The target was acylphosphatase from Candidatus Dependentiae.

Target sequence: MNKCLKIQLTLEMKEGFLQSFIQHNARLFDLEGTAQFTSPDKLRVVVCGEKDLVDNFIDIIHKESLPSGITDIEIEPYIKDKDYRGVFRVIE

Starting nanobody, numbered sequentially along the chain: QVQLQESGGGLVQAGGSLRLSCAASGHTDSLLTMGWFRQAPGKEREFVGAIITFSGSTSYADSVKDRFTISRDNAKNTVYLEMNNLKPEDTAVYYCAASNRYSPRRIDSVPYAYWGQGTQVTVSS

Here is the predicted structure of the unmutated complex.
Amino acid sequence: MNKCLKIQLTLEMKEGFLQSFIQHNARLFDLEGTAQFTSPDKLRVVVCGEKDLVDNFIDIIHKESLPSGITDIEIEPYIKDKDYRGVFRVIE
Amino acid sequence: QVQLQESGGGLVQAGGSLRLSCAASGHTDSLLTMGWFRQAPGKEREFVGAIITFSGSTSYADSVKDRFTISRDNAKNTVYLEMNNLKPEDTAVYYCAASNRYSPRRIDSVPYAYWGQGTQVTVSS
């Protein structure tokens, strides 16, 4: 069963490290999607994959939020409107 | 869609305990937050507490946090509200609510899209 989420992260510091951290964990859980800054302090993450693996991903992000410079998290369902072809990409 | 059904309300004496249940059915995999609200006669609905479906973490209103416990049974898609040391001011209709959103700083104000019909809890002195 596939599940897609949009995650809005509000940041204080460590922007480059955060993109690498997100990409690493998305790939670890076989998730497709994107990560992209929508403003200097907002990172938009889209992940799609198997329900339990998506849940594991958001649990890790939630658990690591304080040490990663994340000051706020907002998660909502995402309606997939393009084919990620099984790839998670960081968009610059 | 998600349907929520509360049970377990009733009449209890002050100092007593009561356990409410909320069974969720339908497209429950999308739910990120499940919680409890209550509304006393003539008052606005107020947040009681919530549980995060993917982590099991809980959050409570200050007025109840030493007395109420929220837990979840993932296998049954059921959330519980265990209420201890009940007081007359806890008398209210208790509503189960669920959201497909999560925002930890706004857990009491995320859009809760799904609501149960409510169950009456009456605490006599």

All structures and binding changes here were computed predictions, not measurements.

The first mutant changed the nanobody's Ile52 to Thr in CDR2 and Asn100 to Arg in CDR3. Ile52 had no lasting target contact, while Asn100 rested on the target's Pro77. Predicted affinity was higher than at the start, making this the best design so far. Thr52 remained out of contact, Arg100 kept Pro77, and the binder's Arg105 moved its packing from the target's Thr71 to Asp72. Neither swap could be credited alone.

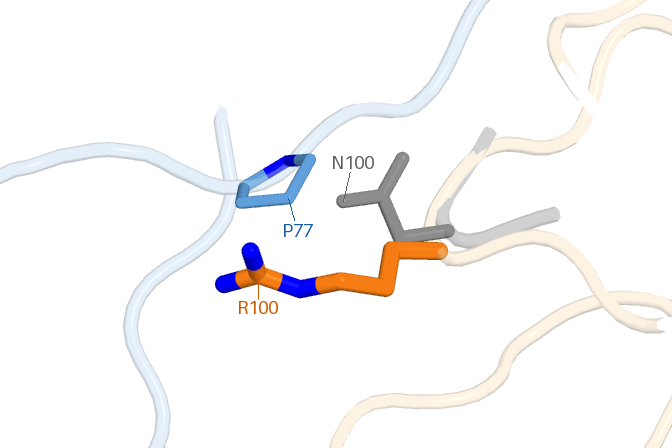
Asn100 to Arg beside Pro77, with the old side chain gray, the new one orange and target residues blue. These views use one predicted model apiece and draw its polar contacts as dashes; the text follows the consensus of the predictions, so the two can differ.

Next came Asp29 to Asn in CDR1 and Ser103 to His in CDR3. Asp29 had a backbone hydrogen bond to the target's Lys3 and lay against Lys51; Ser103 only grazed target residues 72 to 74. In this mutant, modelled binding was weaker than in the best design so far, so it was dropped. Asn29 kept its contacts and added the target's Met1. His103 hydrogen-bonded to the target's Asp72 and touched Glu74, but the binder's Arg106 lost its salt bridges to both, possibly a poor trade.

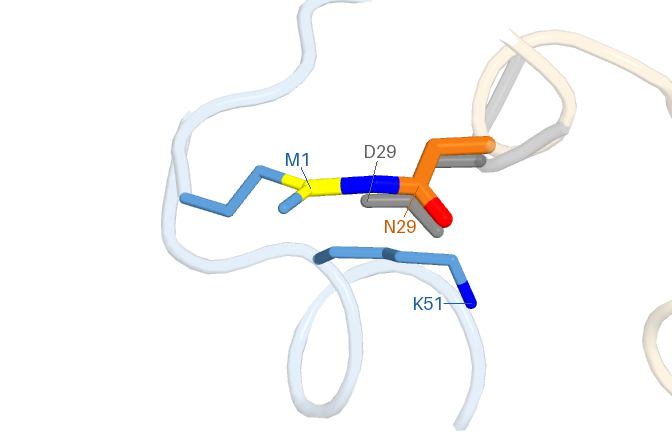
Asp29 to Asn, with the target's Met1 and Lys51.

Leu32 to Ala shortened a CDR1 side chain that lay against the target's Ile75. The predicted effect was strongly unfavorable. Ala32 hardly reached Ile75, and the binder shifted, gaining some contacts while CDR3 lost packing on the target's Glu76 and Pro77. Leucine's hydrophobic bulk probably helped seat the binder.

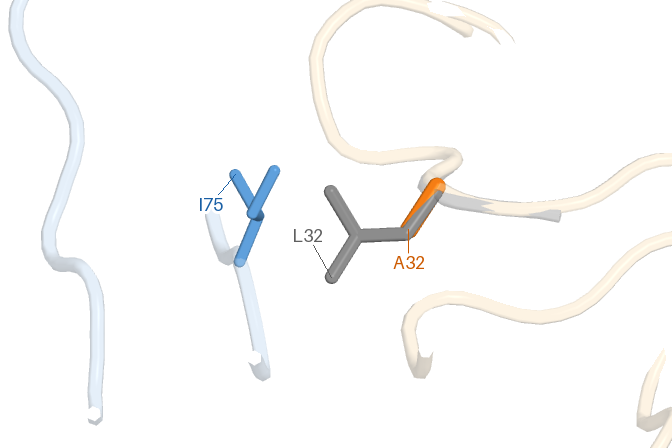
Leu32 to Ala near the target's Ile75, with the old binder laid onto the new pose.

Tyr112 to Gly removed a CDR3 ring that had no persistent target contact. Here, predicted binding got much worse, and no reliable pose emerged. Interface contacts did not explain this; the ring may have supported the loop's shape, which flexible glycine could not do.

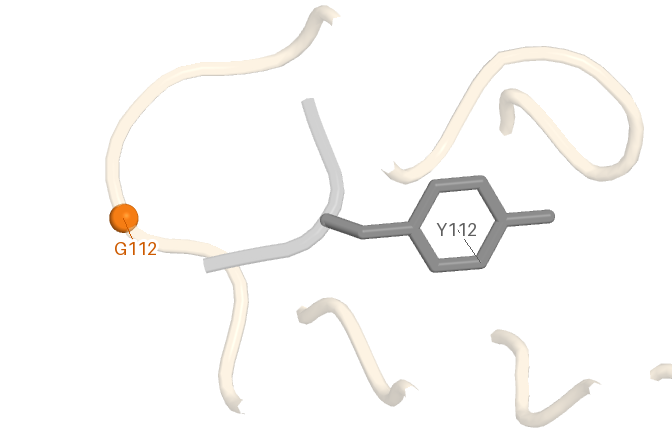
Tyr112 to Gly on the earlier pose, with no target residue close enough to draw.

Leu32 to Asn was paired with Ser55 to Lys in CDR2. Leu32 packed against the target's Ile75, and Ser55 brushed Asp59 and His62. The mutant's predicted affinity was far below that of the best design so far. The binder adopted a different pose, with Asn32 hydrogen-bonding to the target's His62 and Ile73 backbone, and Lys55 scarcely meeting Asp59. The new polar contacts apparently could not make up for the original fit.

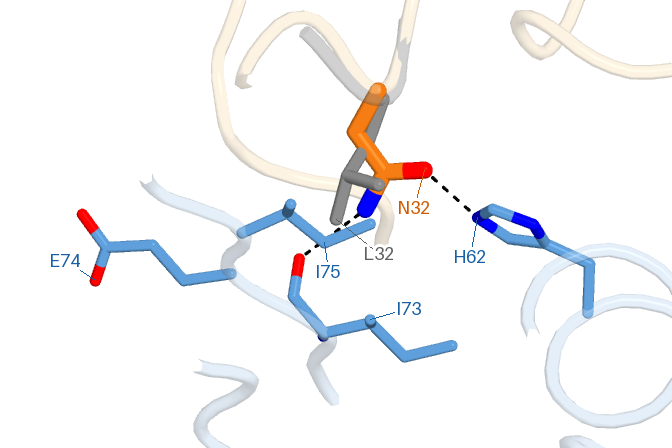
Leu32 to Asn near the target's His62 and Ile73 to Ile75, with the old binder laid onto the new pose.

Three CDR3 swaps followed: Arg100 to Asp, Pro104 to Val and Arg105 to Gly. On the target, Arg100 touched Pro77, Pro104 touched Ile73, and Arg105 lay against Asp72 while hydrogen-bonding to the Thr71 backbone. Modelled binding was stronger, and all three entered the best design so far. Asp100 retained Pro77 and Gly105 lost contact. Val104 packed against Asp72 and Ile73 and formed a backbone hydrogen bond with Ile73. Proline lacks the amide hydrogen needed to donate such a bond, so replacing it plausibly helped the loop pair with the target's strand, though this swap was not tested alone.

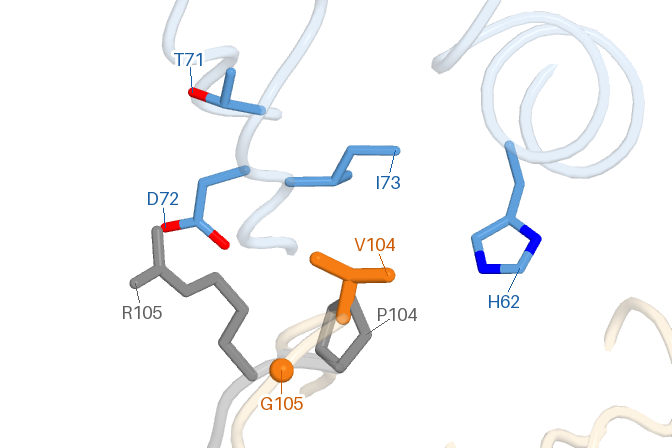
Pro104 to Val and Arg105 to Gly, with the target's His62, Thr71, Asp72 and Ile73.

The next mutant combined Phe54 to Thr, Asp100 to Met and Val104 to Trp. Phe54, in CDR2, lay on the target's helix at Asp55, Ile58 and His62; the other two touched Pro77 and the Asp72–Ile73 stretch, respectively. The computed effect was very unfavorable, with no dependable pose. Lost aromatic packing, lost charge or crowding by tryptophan could each have contributed.

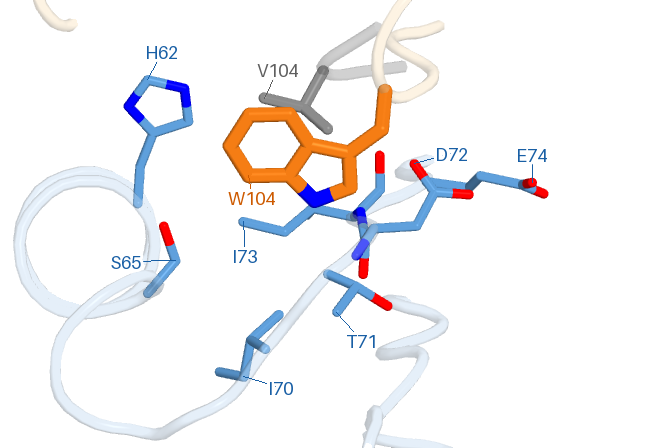
Val104 to Trp on the earlier pose, near the target's His62, Ser65 and Ile70 to Glu74.

Asp29 to Tyr, Leu32 to Val and Tyr102 to Asp came together. Asp29 met the target's Lys3 and Lys51, and Leu32 met Ile75. Tyr102, in CDR3, packed against the target's His62 and Ile75, hydrogen-bonding to the former and pairing backbones with the latter. Predicted binding got far worse, and the binder could not be placed with confidence. Three contact points had changed at once, obscuring the cause.

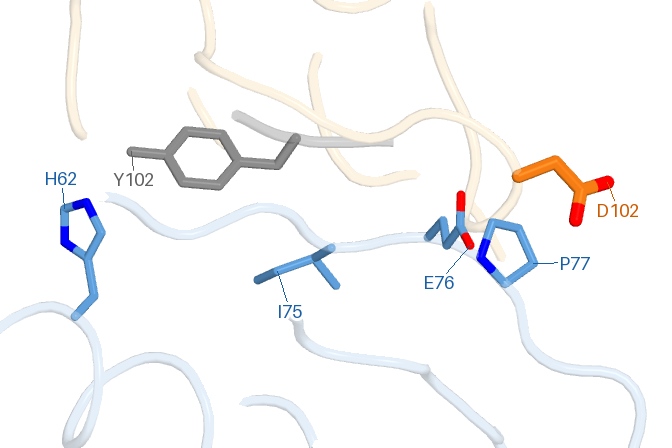
Tyr102 to Asp on the earlier pose, with the target's His62, Ile75, Glu76 and Pro77.

Leu32 to Ala was then combined with Asp100 to Arg, altering residues that touched the target's Ile75 and Pro77. Expected affinity was much lower than for the best design so far, and no convincing pose was found. The result fitted the earlier cost of trimming Leu32, but left arginine's share open.

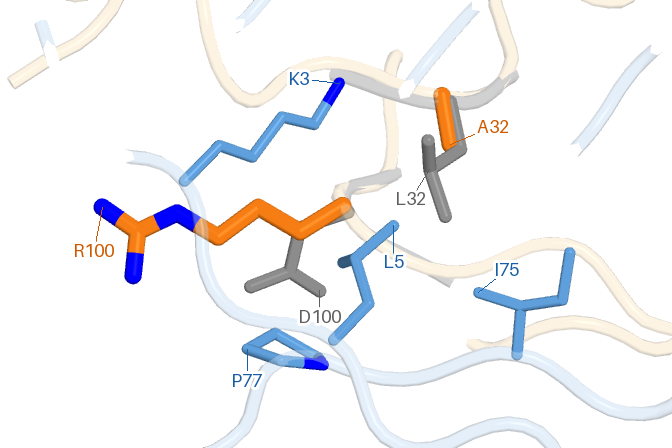
Asp100 to Arg and Leu32 to Ala on the earlier pose, with the target's Lys3, Leu5, Ile75 and Pro77.

Tyr102 to Ile replaced only the residue bridging the target's His62 and Ile75. In this mutant, modelled binding was far weaker. Ile102 still touched His62 but lost the hydrogen bond to it, and its backbone paired with the target's Ile73 instead of Ile75. The pose shifted, and the binder's Arg101 traded its salt bridge with the target's Glu76 for one with Glu74. Tyrosine's ring and hydroxyl seemed to hold the loop in register.

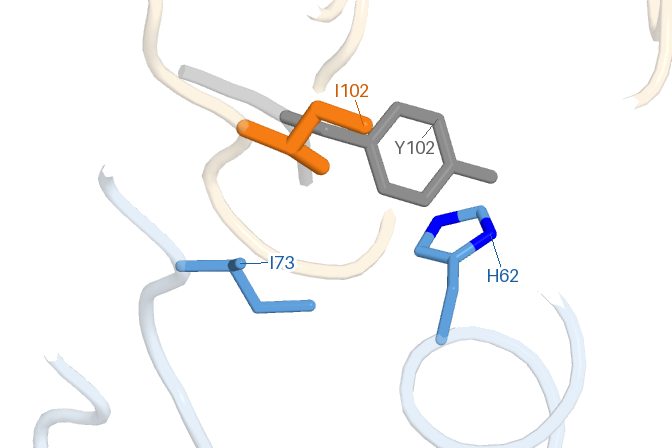
Tyr102 to Ile near the target's His62 and Ile73, with the old binder laid onto the new pose.

Leu32 to Ala was tried alone again, now with the revised CDR3, at the contact with the target's Ile75. Its predicted effect was severely unfavorable, and no pose was trustworthy. The revised loop evidently could not compensate for the missing hydrophobic side chain.

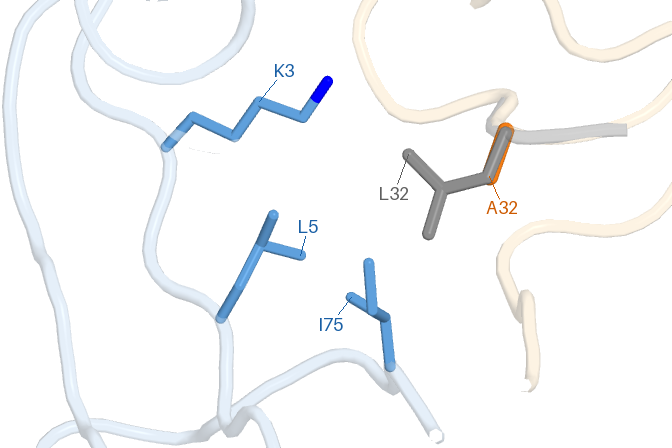
Leu32 to Ala on the earlier pose, with the target's Lys3, Leu5 and Ile75.

Another mutant carried Leu31 to Gly in CDR1, Phe54 to Leu and Ser103 to Phe. Leu31 and Ser103 only skimmed the target, at Lys3 and residues 72 to 74, while Phe54 packed on its helix. Computed binding got much worse, leaving no credible pose. A looser CDR1, poorer helix coverage or crowding at position 103 were all possible causes.

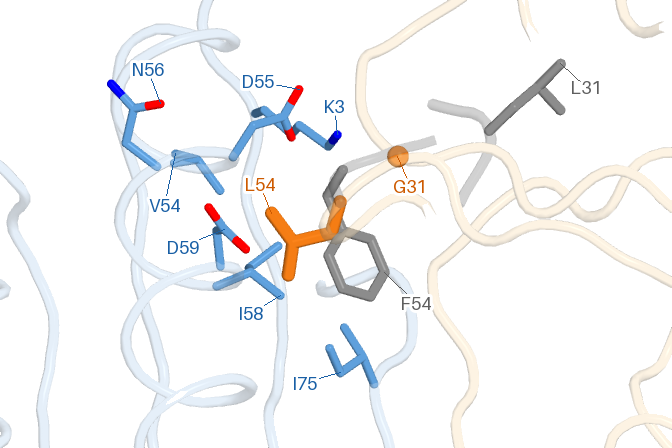
Phe54 to Leu and Leu31 to Gly on the earlier pose, with target residues including Lys3, Asp55, Ile58 and Ile75.

Ser55 to Arg and Asp100 to Ile changed residues then touching the target's Asp59 and Pro77. Predicted affinity fell far below that of the best design so far. Arg55 gained a salt bridge with Asp59 and Ile100 kept Pro77, but the binder's Asp29 lost the target's Lys3 and Lys51. The added charge pair apparently did not offset the losses.

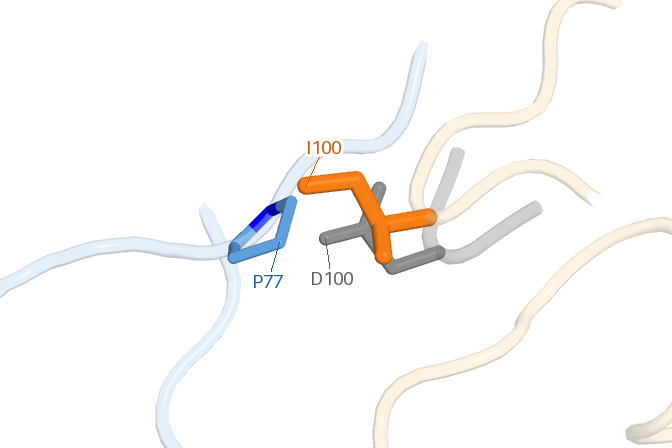
Asp100 to Ile beside the target's Pro77.

Asp100 to Arg, on its own, restored an earlier residue next to the target's Pro77. Modelled binding was much weaker in this mutant. Arg100 still packed on Pro77, so the contacts offered no explanation. Aspartate's short, negative side chain may have better suited a loop already carrying Arg101 and Arg106.

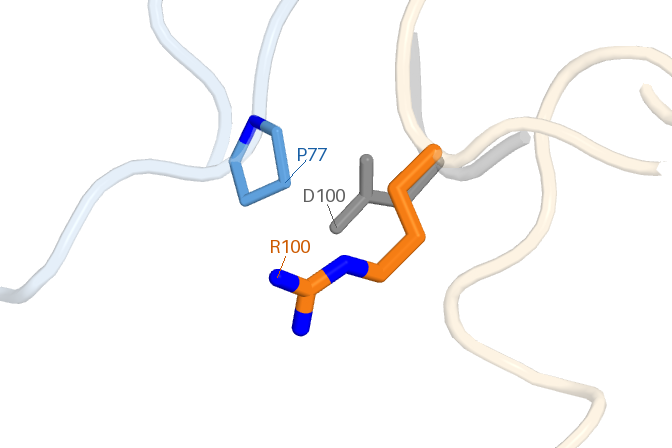
Asp100 to Arg beside the target's Pro77.

Phe54 to Tyr, Asp100 to Arg and Val104 to Pro altered the contacts with the target's helix, Pro77 and Asp72–Ile73, respectively. The predicted effect was heavily unfavorable. In a shifted pose, Tyr54 exchanged the target's His62 for Ile75, Arg100 formed a salt bridge with Glu76, and Pro104 lost the backbone bond to Ile73. Arg100 had already been costly alone, so the other swaps could not be judged separately.

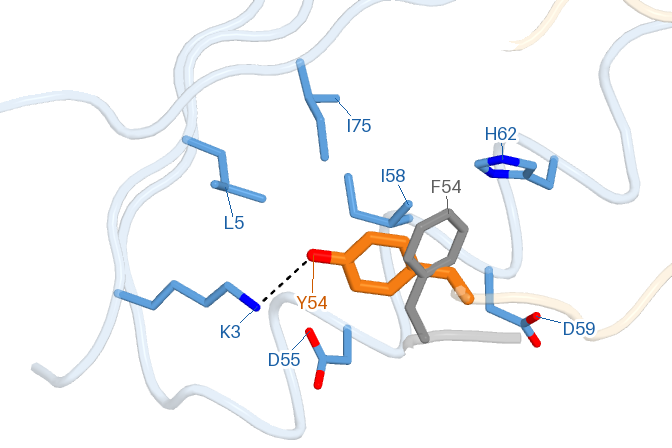
Phe54 to Tyr, with target residues including Asp55, Ile58, His62 and Ile75.

Val104 to Leu lengthened the side chain lying against the target's Asp72 and Ile73. With this swap, predicted binding got better, and the mutant became the best design so far. Leu104 kept both contacts and the backbone bond, while the binder's Asp29 added the target's Met1. Leucine may have filled the space more snugly, although its own partners were unchanged.

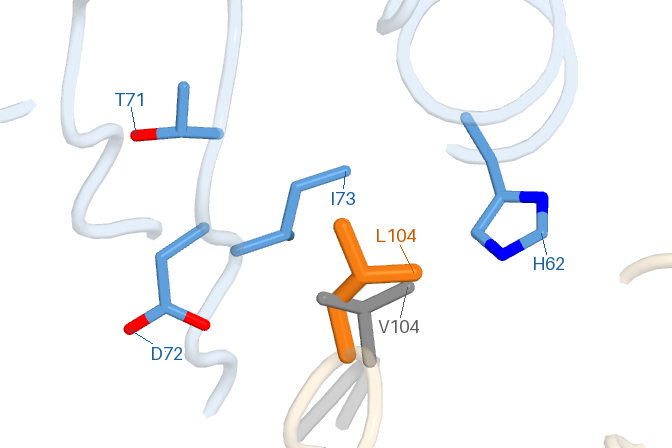
Val104 to Leu, with the target's His62, Thr71, Asp72 and Ile73.

Asp100 to Arg was paired with Tyr102 to Ile. Asp100 touched the target's Pro77, and Tyr102 now spanned His62, Ile73 and Ile75. Expected affinity was far lower than for the best design so far. The pose shifted, with Arg100 bonding to the Ile75 backbone and Ile102 to that of Ile73, while the binder's Asp29 lost its contacts. Leu104 evidently could not rescue two individually costly swaps.

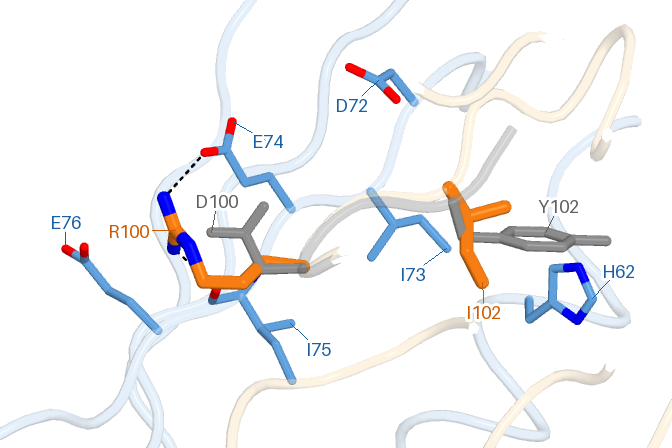
Tyr102 to Ile and Asp100 to Arg near the target's His62 and Asp72 to Glu76, with the old binder laid onto the new pose.

The best design overall was the Leu104 mutant, which differed from the start by Ile52 to Thr, Asn100 to Asp, Pro104 to Leu and Arg105 to Gly. It was predicted to bind far better than the start, with moderate confidence in its interface.

Final sequence: QVQLQESGGGLVQAGGSLRLSCAASGHTDSLLTMGWFRQAPGKEREFVGAITTFSGSTSYADSVKDRFTISRDNAKNTVYLEMNNLKPEDTAVYYCAASDRYSLGRIDSVPYAYWGQGTQVTVSS

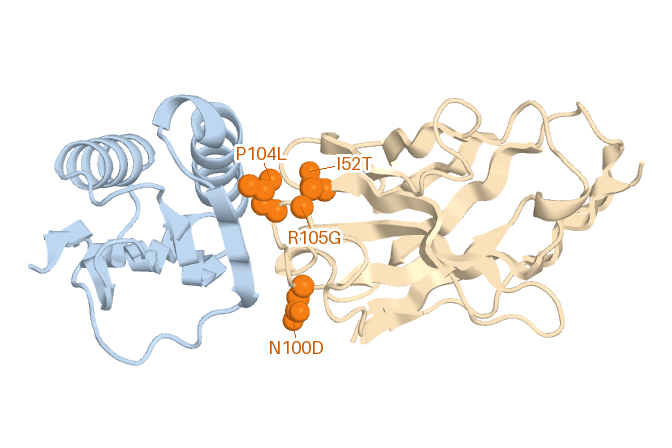
The final complex, with the target pale blue, the binder pale orange and the changed side chains as orange spheres.

Against this target, the predictions favored a CDR3 paired with the strand at Ile73 and Ile75. That meant tyrosine at binder position 102, also reaching the target's His62, and a hydrophobic residue with a free backbone amide at 104, leucine being the best tried. Aspartate was preferred at 100, while Arg101 and Arg106 met the target's acidic Glu76, Asp72 and Glu74. Elsewhere, the favored designs kept Leu32 against the target's Ile75, Phe54 on its helix and Asp29 near its lysines, although positions 54 and 29 were never changed alone.

The predictions argued against shrinking Leu32, replacing Tyr102, returning arginine to position 100 or stripping Tyr112 of its ring. New hydrogen bonds and salt bridges brought no predicted gain when the established pose or contacts were lost along the way.